The target is a DUF1284 domain-containing protein from Vibrio sp. SS-MA-C1-2, possibly one domain of it: MIKLRPHHLLCCLTFSGKGYTQAFIDNYYQIIGRLKKQEKVKIVASPDDICSPVCQDKSHHCFESRITARDQAVLEDFERYTDLHLKVDSIIEPNLLFNDEIQKFFKQDLIRTGCIDCQWKDLCDLEAENNFSSAVLNRKEV

The starting design is a 65-residue minibinder: GLLHHYNFNGKSDPRAERMIERAARVNPEAAREMRRAFDEARRRGKSDDEAFLAAVDVFVMYFPH

Backbone model:
């Protein structure tokens, strides 16, 4: 079972192989591969399987209050625009989180309240403008 | 001519400018390196998207997720 904090639901849609360290990138690729195989997701409140290599160094960023607020904003957006009723400890199949409808909501800024103050926003905007063509989740081609 | 020293439109990339500005508030060296990477890509004839992504590659070295 893959543990994902709420705002990483959006990051998984746009992850194109860029990251802090090679260990982070390799881990992210493994998580995406498991999502593609439809391994179930558990929504968690704090360090998740994507953060694992970074948070093991006792990084403070994973626990900052603004990151927690971003997670809450994502859950609220999903409640507003989907019937998923996501909350911490929800277990859900990846195809309900990562599909064409969710990508459409992303491009329309309907589920991006949590992205407003994100330092990565302009990268994610480019990925969405290109119809997620560089996202690892959508394709395996070079 | 002087036109050889400017890009065709004389424009910066607003995406790059926003990320560089945000980085500068926290780490001025990161911002300088990002701008250097962007400008170098443009000088080598890379597209606006490629130049922006070159700045992003520097950004990720300074700012973990």
């Amino acid at each position: 079972m893959i543990k994902l904090r709420p705002h990483h639901l959006l990051c998984c849609l746009t992850f194109s192989g860029k990251g802090y360290t090679q260990a982070f990138i390799d881990n992210y690729y493994q998580i995406i591969g498991r999502l593609k195989k439809q391994e179930k997701v558990k929504i968690v409140a704090s360090p998740d399987d994507i953060c694992s290599p970074v948070c093991q160094d006792k990084s403070h960023h994973c626990f900052e209050s603004r990151i927690t607020a971003r997670d809450q904003a994502v859950l609220e957006d999903f409640e507003r625009y989907t019937d998923l009723h996501l909350k911490v400890d929800s277990i859900i199949e990846p195809n309900l989180l990562f599909n064409d409808e969710i990508q459409k909501f992303f491009k329309q800024d309907l589920i991006r309240t949590g992205c407003i103050d994100c330092q990565w926003k302009d990268l994610c905007d480019l990925e969405a403008e290109n119809n997620f063509s560089s996202a690892v989740l959508n394709r395996k081609e070079v | 001519g002087l036109l050889h020293h400017y890009n065709f439109n004389g424009k910066s990339d607003p995406r790059a400018e926003r990320m560089i500005e945000r980085a500068a508030r926290v780490n001025p060296e990161a911002a300088r390196e990002m701008r250097r990477a962007f400008d170098e890509a443009r000088r080598r004839g890379k597209s606006d998207d490629e130049a922006f992504l070159a700045a992003v590659d520097v950004f990720v070295m300074y700012f973990p997720h």

The site on the target combines helix residues H8, F24, H61, D122, L123 and L126 with loop residues K18, G19, Y20, H60, Q119 and W120. Nothing here is measured: every structure and every outcome is a computed prediction. Each trial makes one or more substitutions in the parent, the best binder design so far, and is compared with it.

What does F59L do in trial 1? Position 59 lies in the binder's helix 3. The starting design cannot be placed reliably on the target, so its phenylalanine has no contacts to describe.

Result: Predicted binding is improved, and this variant becomes the parent. The binder now takes a defined position, with L59 against target W120. Leucine is still hydrophobic but smaller, and probably fits more easily beside the large tryptophan ring.

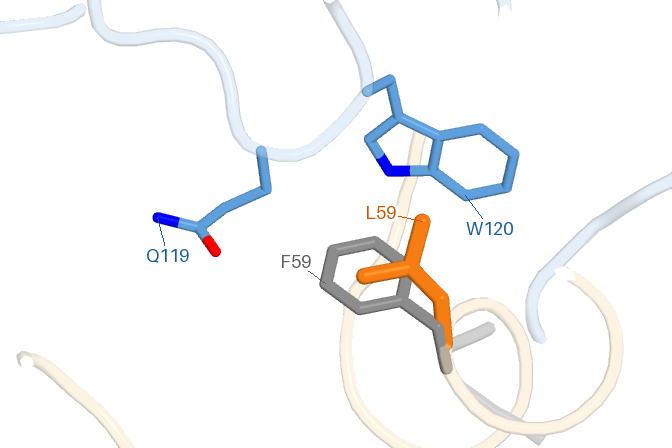
F59L beside target Q119 and W120, with the old side chain in gray, the new one in orange and target residues in blue. Dashes in these pictures mark polar contacts in a single prediction; the text goes by what most predictions agree on, which may be fewer bonds.

How does V60W fare in trial 2? This helix 3 valine rests against target K18 and W120.

Result: Predicted binding is weaker, and the binder's placement becomes uncertain. The space between the lysine and the target's own tryptophan may be too small for a bulky double ring.

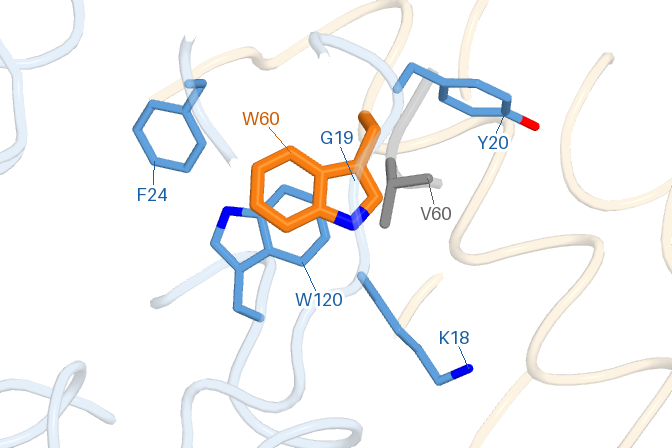
V60W with target K18, G19, Y20, F24 and W120.

What happens with D57Y in trial 3? The aspartate, also in helix 3, forms a salt bridge with target K18.

Result: Predicted binding is greatly reduced, and no reliable complex emerges. A neutral tyrosine cannot replace the charge pairing, which is the likely cause, although its bulk may also matter.

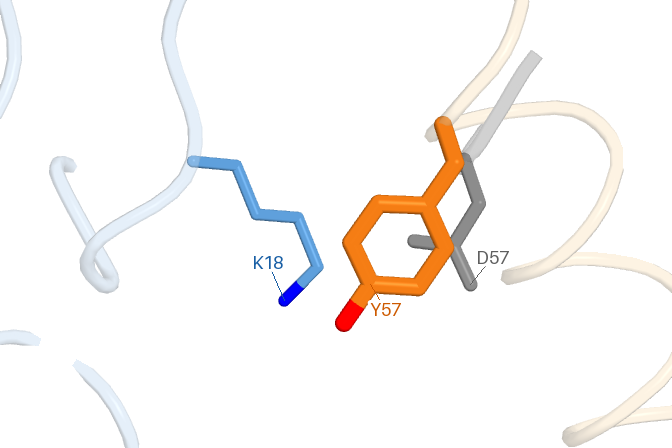
D57Y next to target K18.

Trial 4 moves to helix 1: what is the effect of A23L? The alanine only grazes target Q119.

Result: The variant is expected to be a weaker binder and has no well-defined position on the target. Light contact need not mean spare room, and leucine may crowd either the target or the binder's own helices.

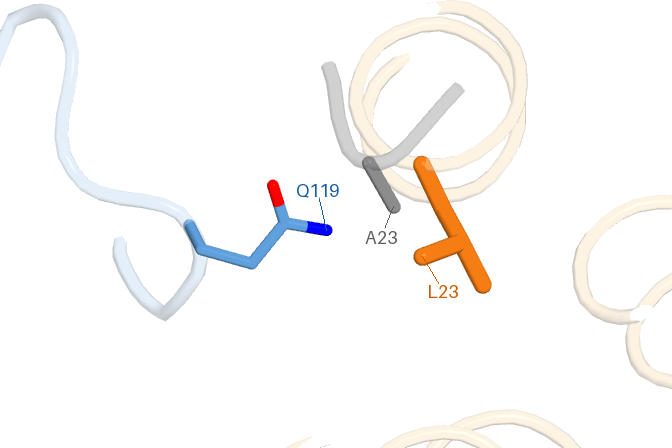
A23L next to target Q119.

What does P64M change in trial 5? In the binder's C-terminal loop, this proline touches target Y20, H60 and H61 and makes a backbone hydrogen bond to target W120.

Result: Predicted binding is much weaker, with no dependable contacts to inspect. Proline restricts the backbone, so a flexible methionine may loosen a loop shape that suits this surface.

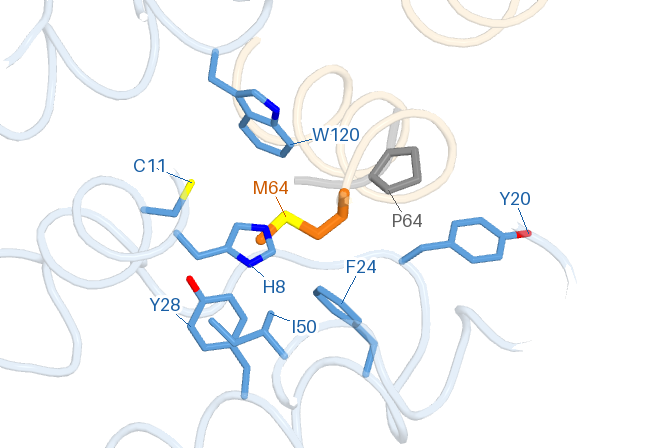
P64M among target H8, C11, Y20, F24 and W120.

And P64I, in trial 6? A branched side chain now replaces the same proline beside target Y20, H60 and H61.

Result: Predicted binding is again sharply reduced, and the placement is unresolved. Two differently shaped hydrophobic residues give the same answer, suggesting that proline's geometry matters more here than added greasy surface.

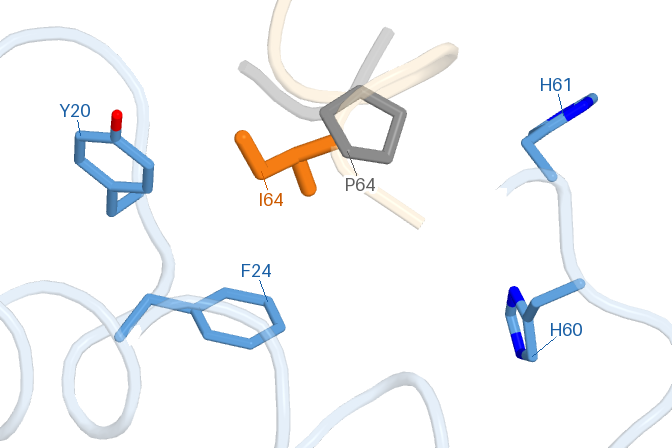
P64I with target Y20, F24, H60 and H61.

How does V60F compare with the parent in trial 7? It puts a single aromatic ring where valine meets target K18 and W120.

Result: Predicted binding is reduced, and the binder no longer settles in a clear position. As with tryptophan, the ring is probably more than this spot comfortably holds.

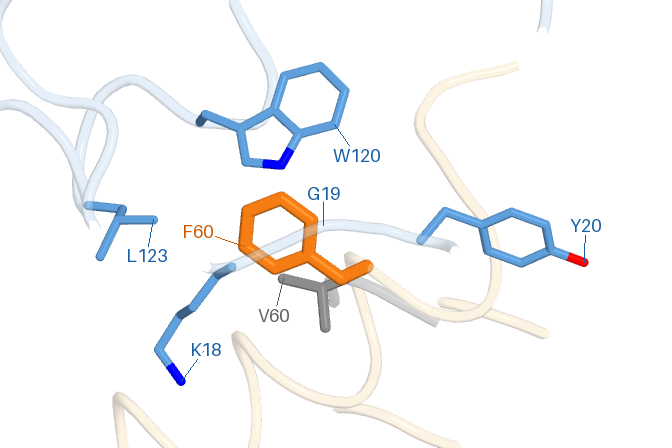
V60F with target K18, G19, Y20, W120 and L123.

What comes of A23Y in trial 8? The small helix 1 residue that brushes target Q119 becomes a large aromatic with a hydroxyl group.

Result: This variant is expected to be a far weaker binder, and its arrangement on the target is uncertain. The penalty grows from leucine to tyrosine, consistent with limited room around position 23.

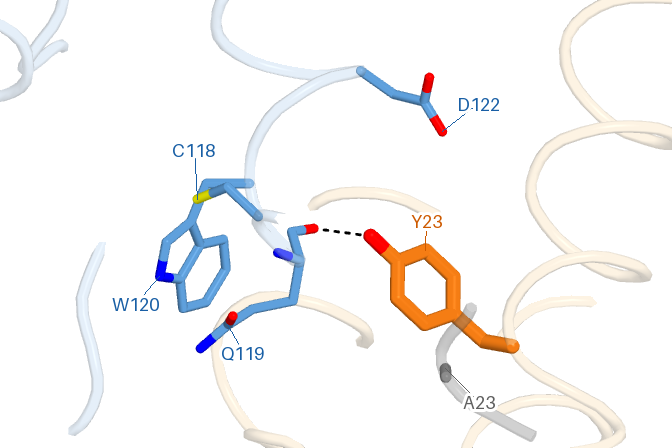
A23Y near target C118, Q119, W120 and D122.

What does R22G/A23K/L59P do in trial 9? In helix 1, R22 lies against target Q119 and forms a salt bridge with target D122, while A23 skims that same glutamine. In helix 3, L59 contacts target W120.

Result: Predicted binding is much weaker, with no trustworthy complex. Glycine and proline both tend to destabilize helices, and lysine adds bulk at position 23. Any of these could contribute, and the trial cannot separate them.

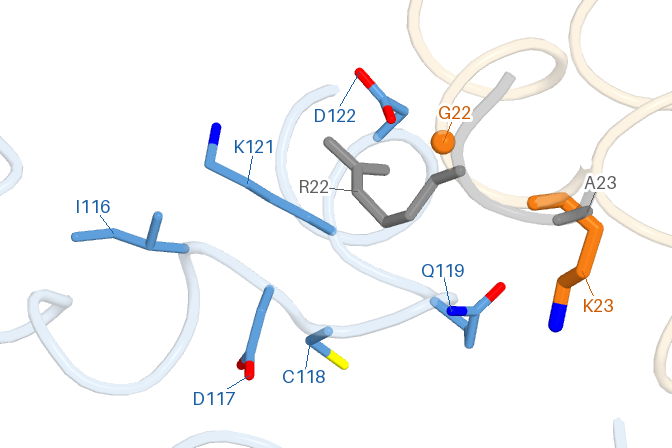
R22G/A23K, with the variant laid onto the earlier design's pose, near target D117, Q119, K121 and D122.

What does R22G do alone, in trial 10? It removes the side chain that reaches target Q119 and D122.

Result: Predicted binding is reduced, though less than with the triple substitution, and the placement is again unclear. The cost could come from lost contacts, from glycine loosening helix 1, or both. The other substitutions in trial 9 evidently add to the damage.

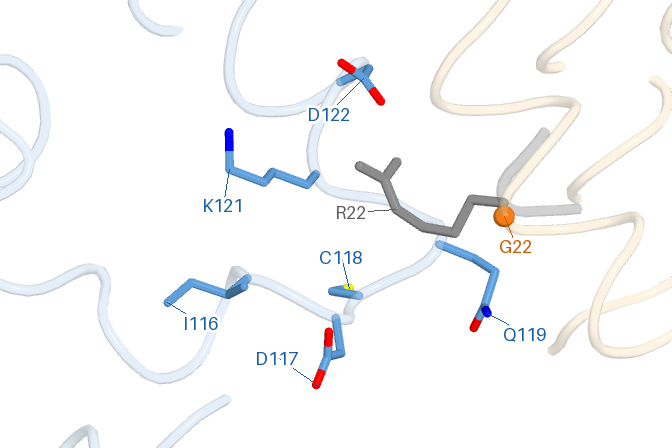
R22G near target D117, Q119, K121 and D122.

How does V56W/M61V/H65L fare in trial 11? In helix 3, V56 sits against target K18 and L123, and M61 lightly touches target Y20. The binder's terminal H65 contacts target C11, F24 and W120.

Result: Predicted binding is greatly reduced, and the binder cannot be positioned with confidence. Crowding by tryptophan at position 56 is plausible, but none of the three substitutions is tested alone.

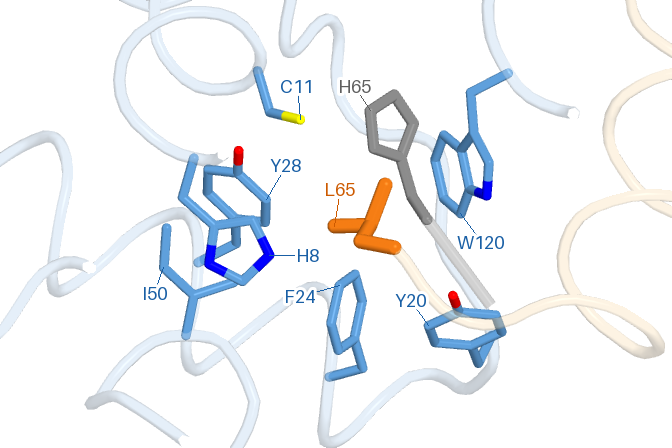
H65L among target H8, C11, Y20, F24 and W120.

What is the effect of L2R in trial 12? This leucine, in the binder's N-terminal loop, has no consistent contact with the target.

Result: Predicted binding is essentially unchanged, so the parent still carries only F59L. Arginine finds no lasting partner either, which probably explains why the added charge matters so little.

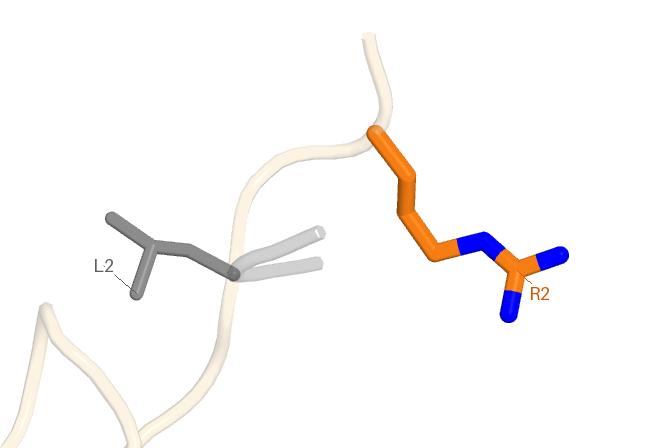
L2R, with the old binder laid onto the new pose and no target residue close enough to draw.

What happens with H65Q in trial 13? The terminal histidine lies against target C11, F24 and W120.

Result: Predicted binding is stronger, and H65Q joins F59L in the parent. Glutamine keeps the contacts with target C11 and W120 but loses the one with F24. A flexible polar side chain may fit more easily than a ring, but the contacts alone do not explain the gain.

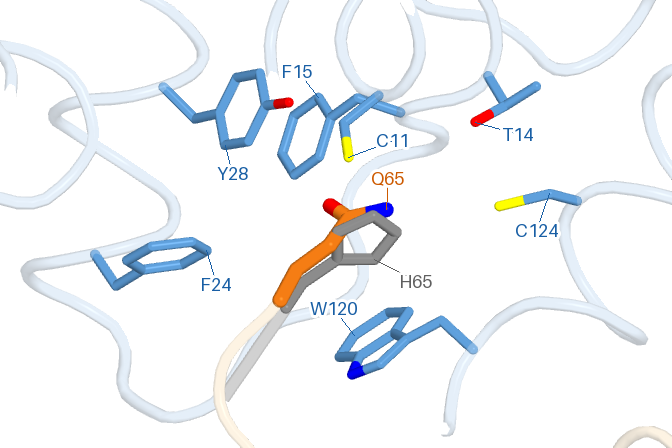
H65Q with target C11, F24, Y28 and W120.

What does A30G/L59F/V60F do in trial 14? A30, in helix 2, makes no regular contact with the target. In this parent, L59 touches target Q119 and W120, and V60 touches target G19 and W120.

Result: The variant is expected to be a weaker binder. G30 stays out of the interface, F59 touches only target W120, and F60 adds target K18. Binder R22 loses its contact with target K121 and its salt bridge with D122, while binder M19 shifts from target D122 to W120. Binder R15 and L53 pick up target D122 and L126, respectively. The two rings may nudge the binder into a less favorable seat, though glycine could also weaken helix 2.

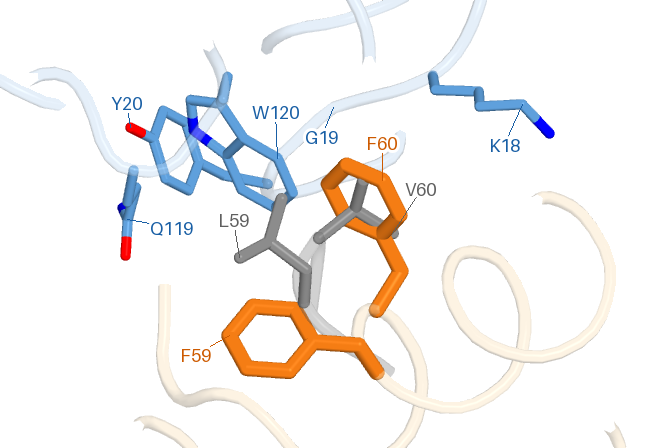
L59F/V60F with target K18, G19, Y20, Q119 and W120.

How does V60F alone behave in trial 15, now that the parent has Q65? The valine it replaces meets target G19 and W120.

Result: Predicted binding is weaker here too. F60 keeps both partners and adds target K18 and L123, while binder R15 and P64 gain target D122 and V54, respectively. However, binder V56 loses target K18, binder M19 loses target D122, and binder F63 loses its backbone hydrogen bond to target W120. The ring seems to win its contacts at the expense of others.

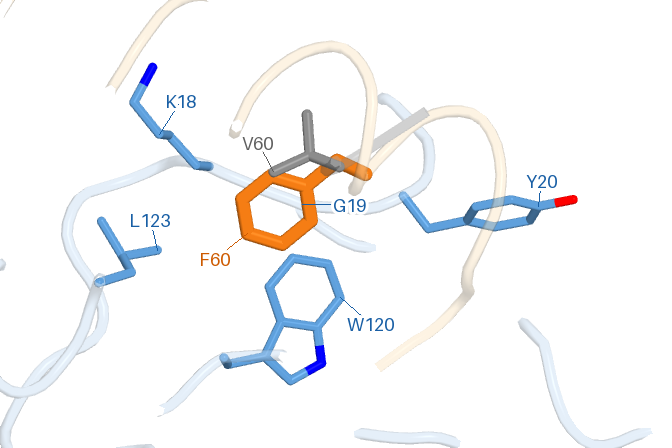
V60F beside target K18, G19, Y20, W120 and L123.

What comes of R22E/V26A/L59V in trial 16? In helix 1, R22 contacts target D117, Q119 and K121 and pairs with the charge of D122, while V26 just reaches target Q119. L59 lies against target Q119 and W120.

Result: Predicted binding is greatly improved, and all three substitutions enter the parent. E22 touches only target Q119, A26 has no persistent contact, and V59 keeps target W120. Binder M19 moves from target D122 to W120, and binder R15 and D49 gain target D122 and L126, respectively. Binder F63 loses its backbone hydrogen bond to target W120, and binder Q65 loses target C11.

Smaller side chains may let the helices sit more snugly around target Q119 and W120, but no single substitution can take the credit. The outcome does show that the R22 salt bridge is dispensable in this combination.

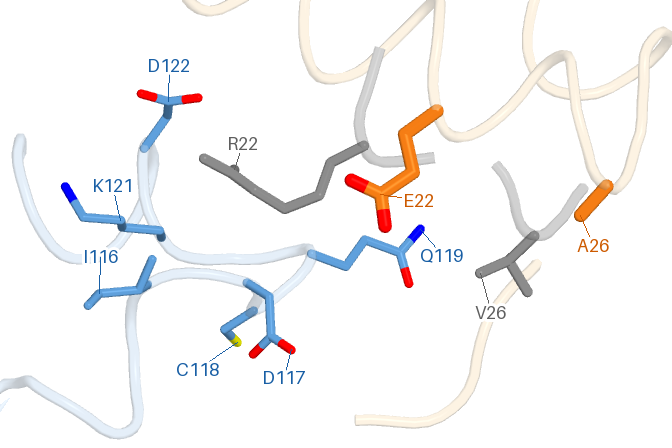
R22E/V26A near target D117, Q119, K121 and D122.

What does V59F do in trial 17? It restores the starting residue where valine now touches target W120.

Result: Predicted binding is much weaker. F59 contacts target Q119 and W120, and binder Q65 gains a hydrogen bond to the backbone of target K18. Yet binder M19 loses target W120, and binder F63 loses both target Q119 and W120. The ring appears to displace its neighbors from the tryptophan, in line with trial 1.

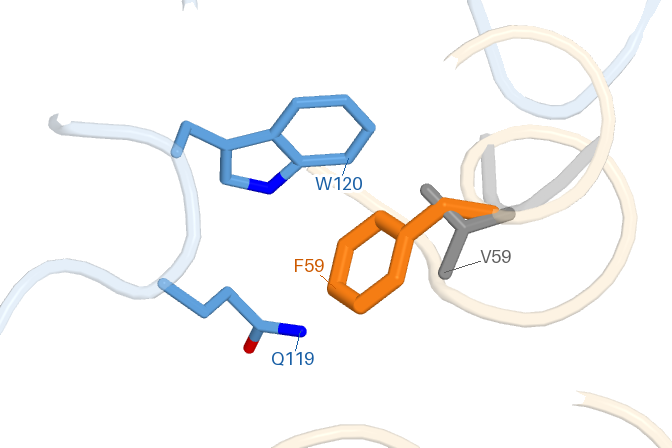
V59F beside target Q119 and W120.

How does L53Y fare in trial 18? This helix 3 leucine rests against target L126.

Result: The variant is expected to be a far weaker binder, and its position on the target is no longer clear. A larger, more polar tyrosine probably disrupts a close fit between two leucines.

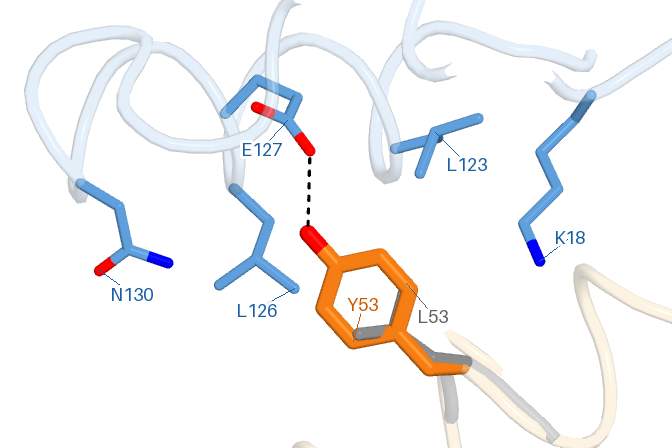
L53Y with target K18, L123, L126, E127 and N130.

The best design comes from trial 16 and carries R22E/V26A/F59V/H65Q relative to the start. Its predicted binding is far stronger than the starting design's, and its interface is modelled with confidence.

Its sequence is: GLLHHYNFNGKSDPRAERMIEEAARANPEAAREMRRAFDEARRRGKSDDEAFLAAVDVVVMYFPQ

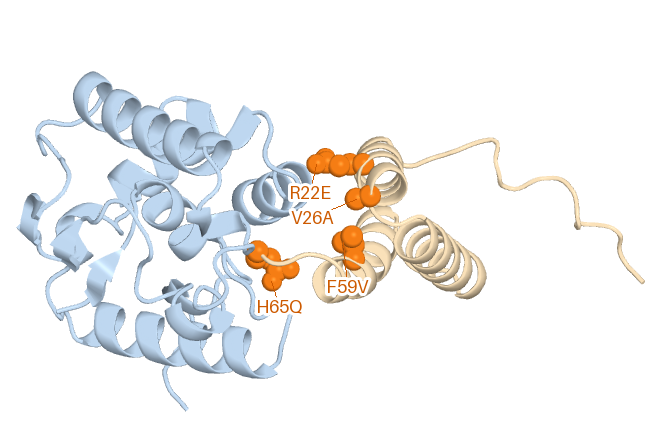
The whole final complex, with the target in pale blue, the binder in pale orange and side chains that differ from the start as orange spheres.

The predictions favor a binder that lays helix 3 across the site and surrounds target W120 with several side chains: M19, V59, V60, F63 and Q65. Positions 59 and 60 do best with compact hydrophobic residues. Along the same helix, F52, L53 and V56 cover the patch formed by target L123 and L126, and D57 supplies a negative charge for target K18.

On helix 1, R15 and R18 meet target D122, the latter through a salt bridge, although neither is tested by substitution. Near target Q119, the predictions favor a small alanine at binder position 23, and E22 and A26 in combination with V59. In the tail they favor proline at 64 against target Y20 and glutamine at 65, which in the final design hydrogen-bonds to that tyrosine's backbone.

The substitutions to avoid, by these predictions, are aromatic rings at binder positions 59 and 60, bulk at 23, tyrosine at 53 or 57, glycine at 22, and larger hydrophobic residues in place of P64. Around target W120 especially, a bigger side chain can touch more of the target and still lower predicted binding, apparently by pushing its neighbors away.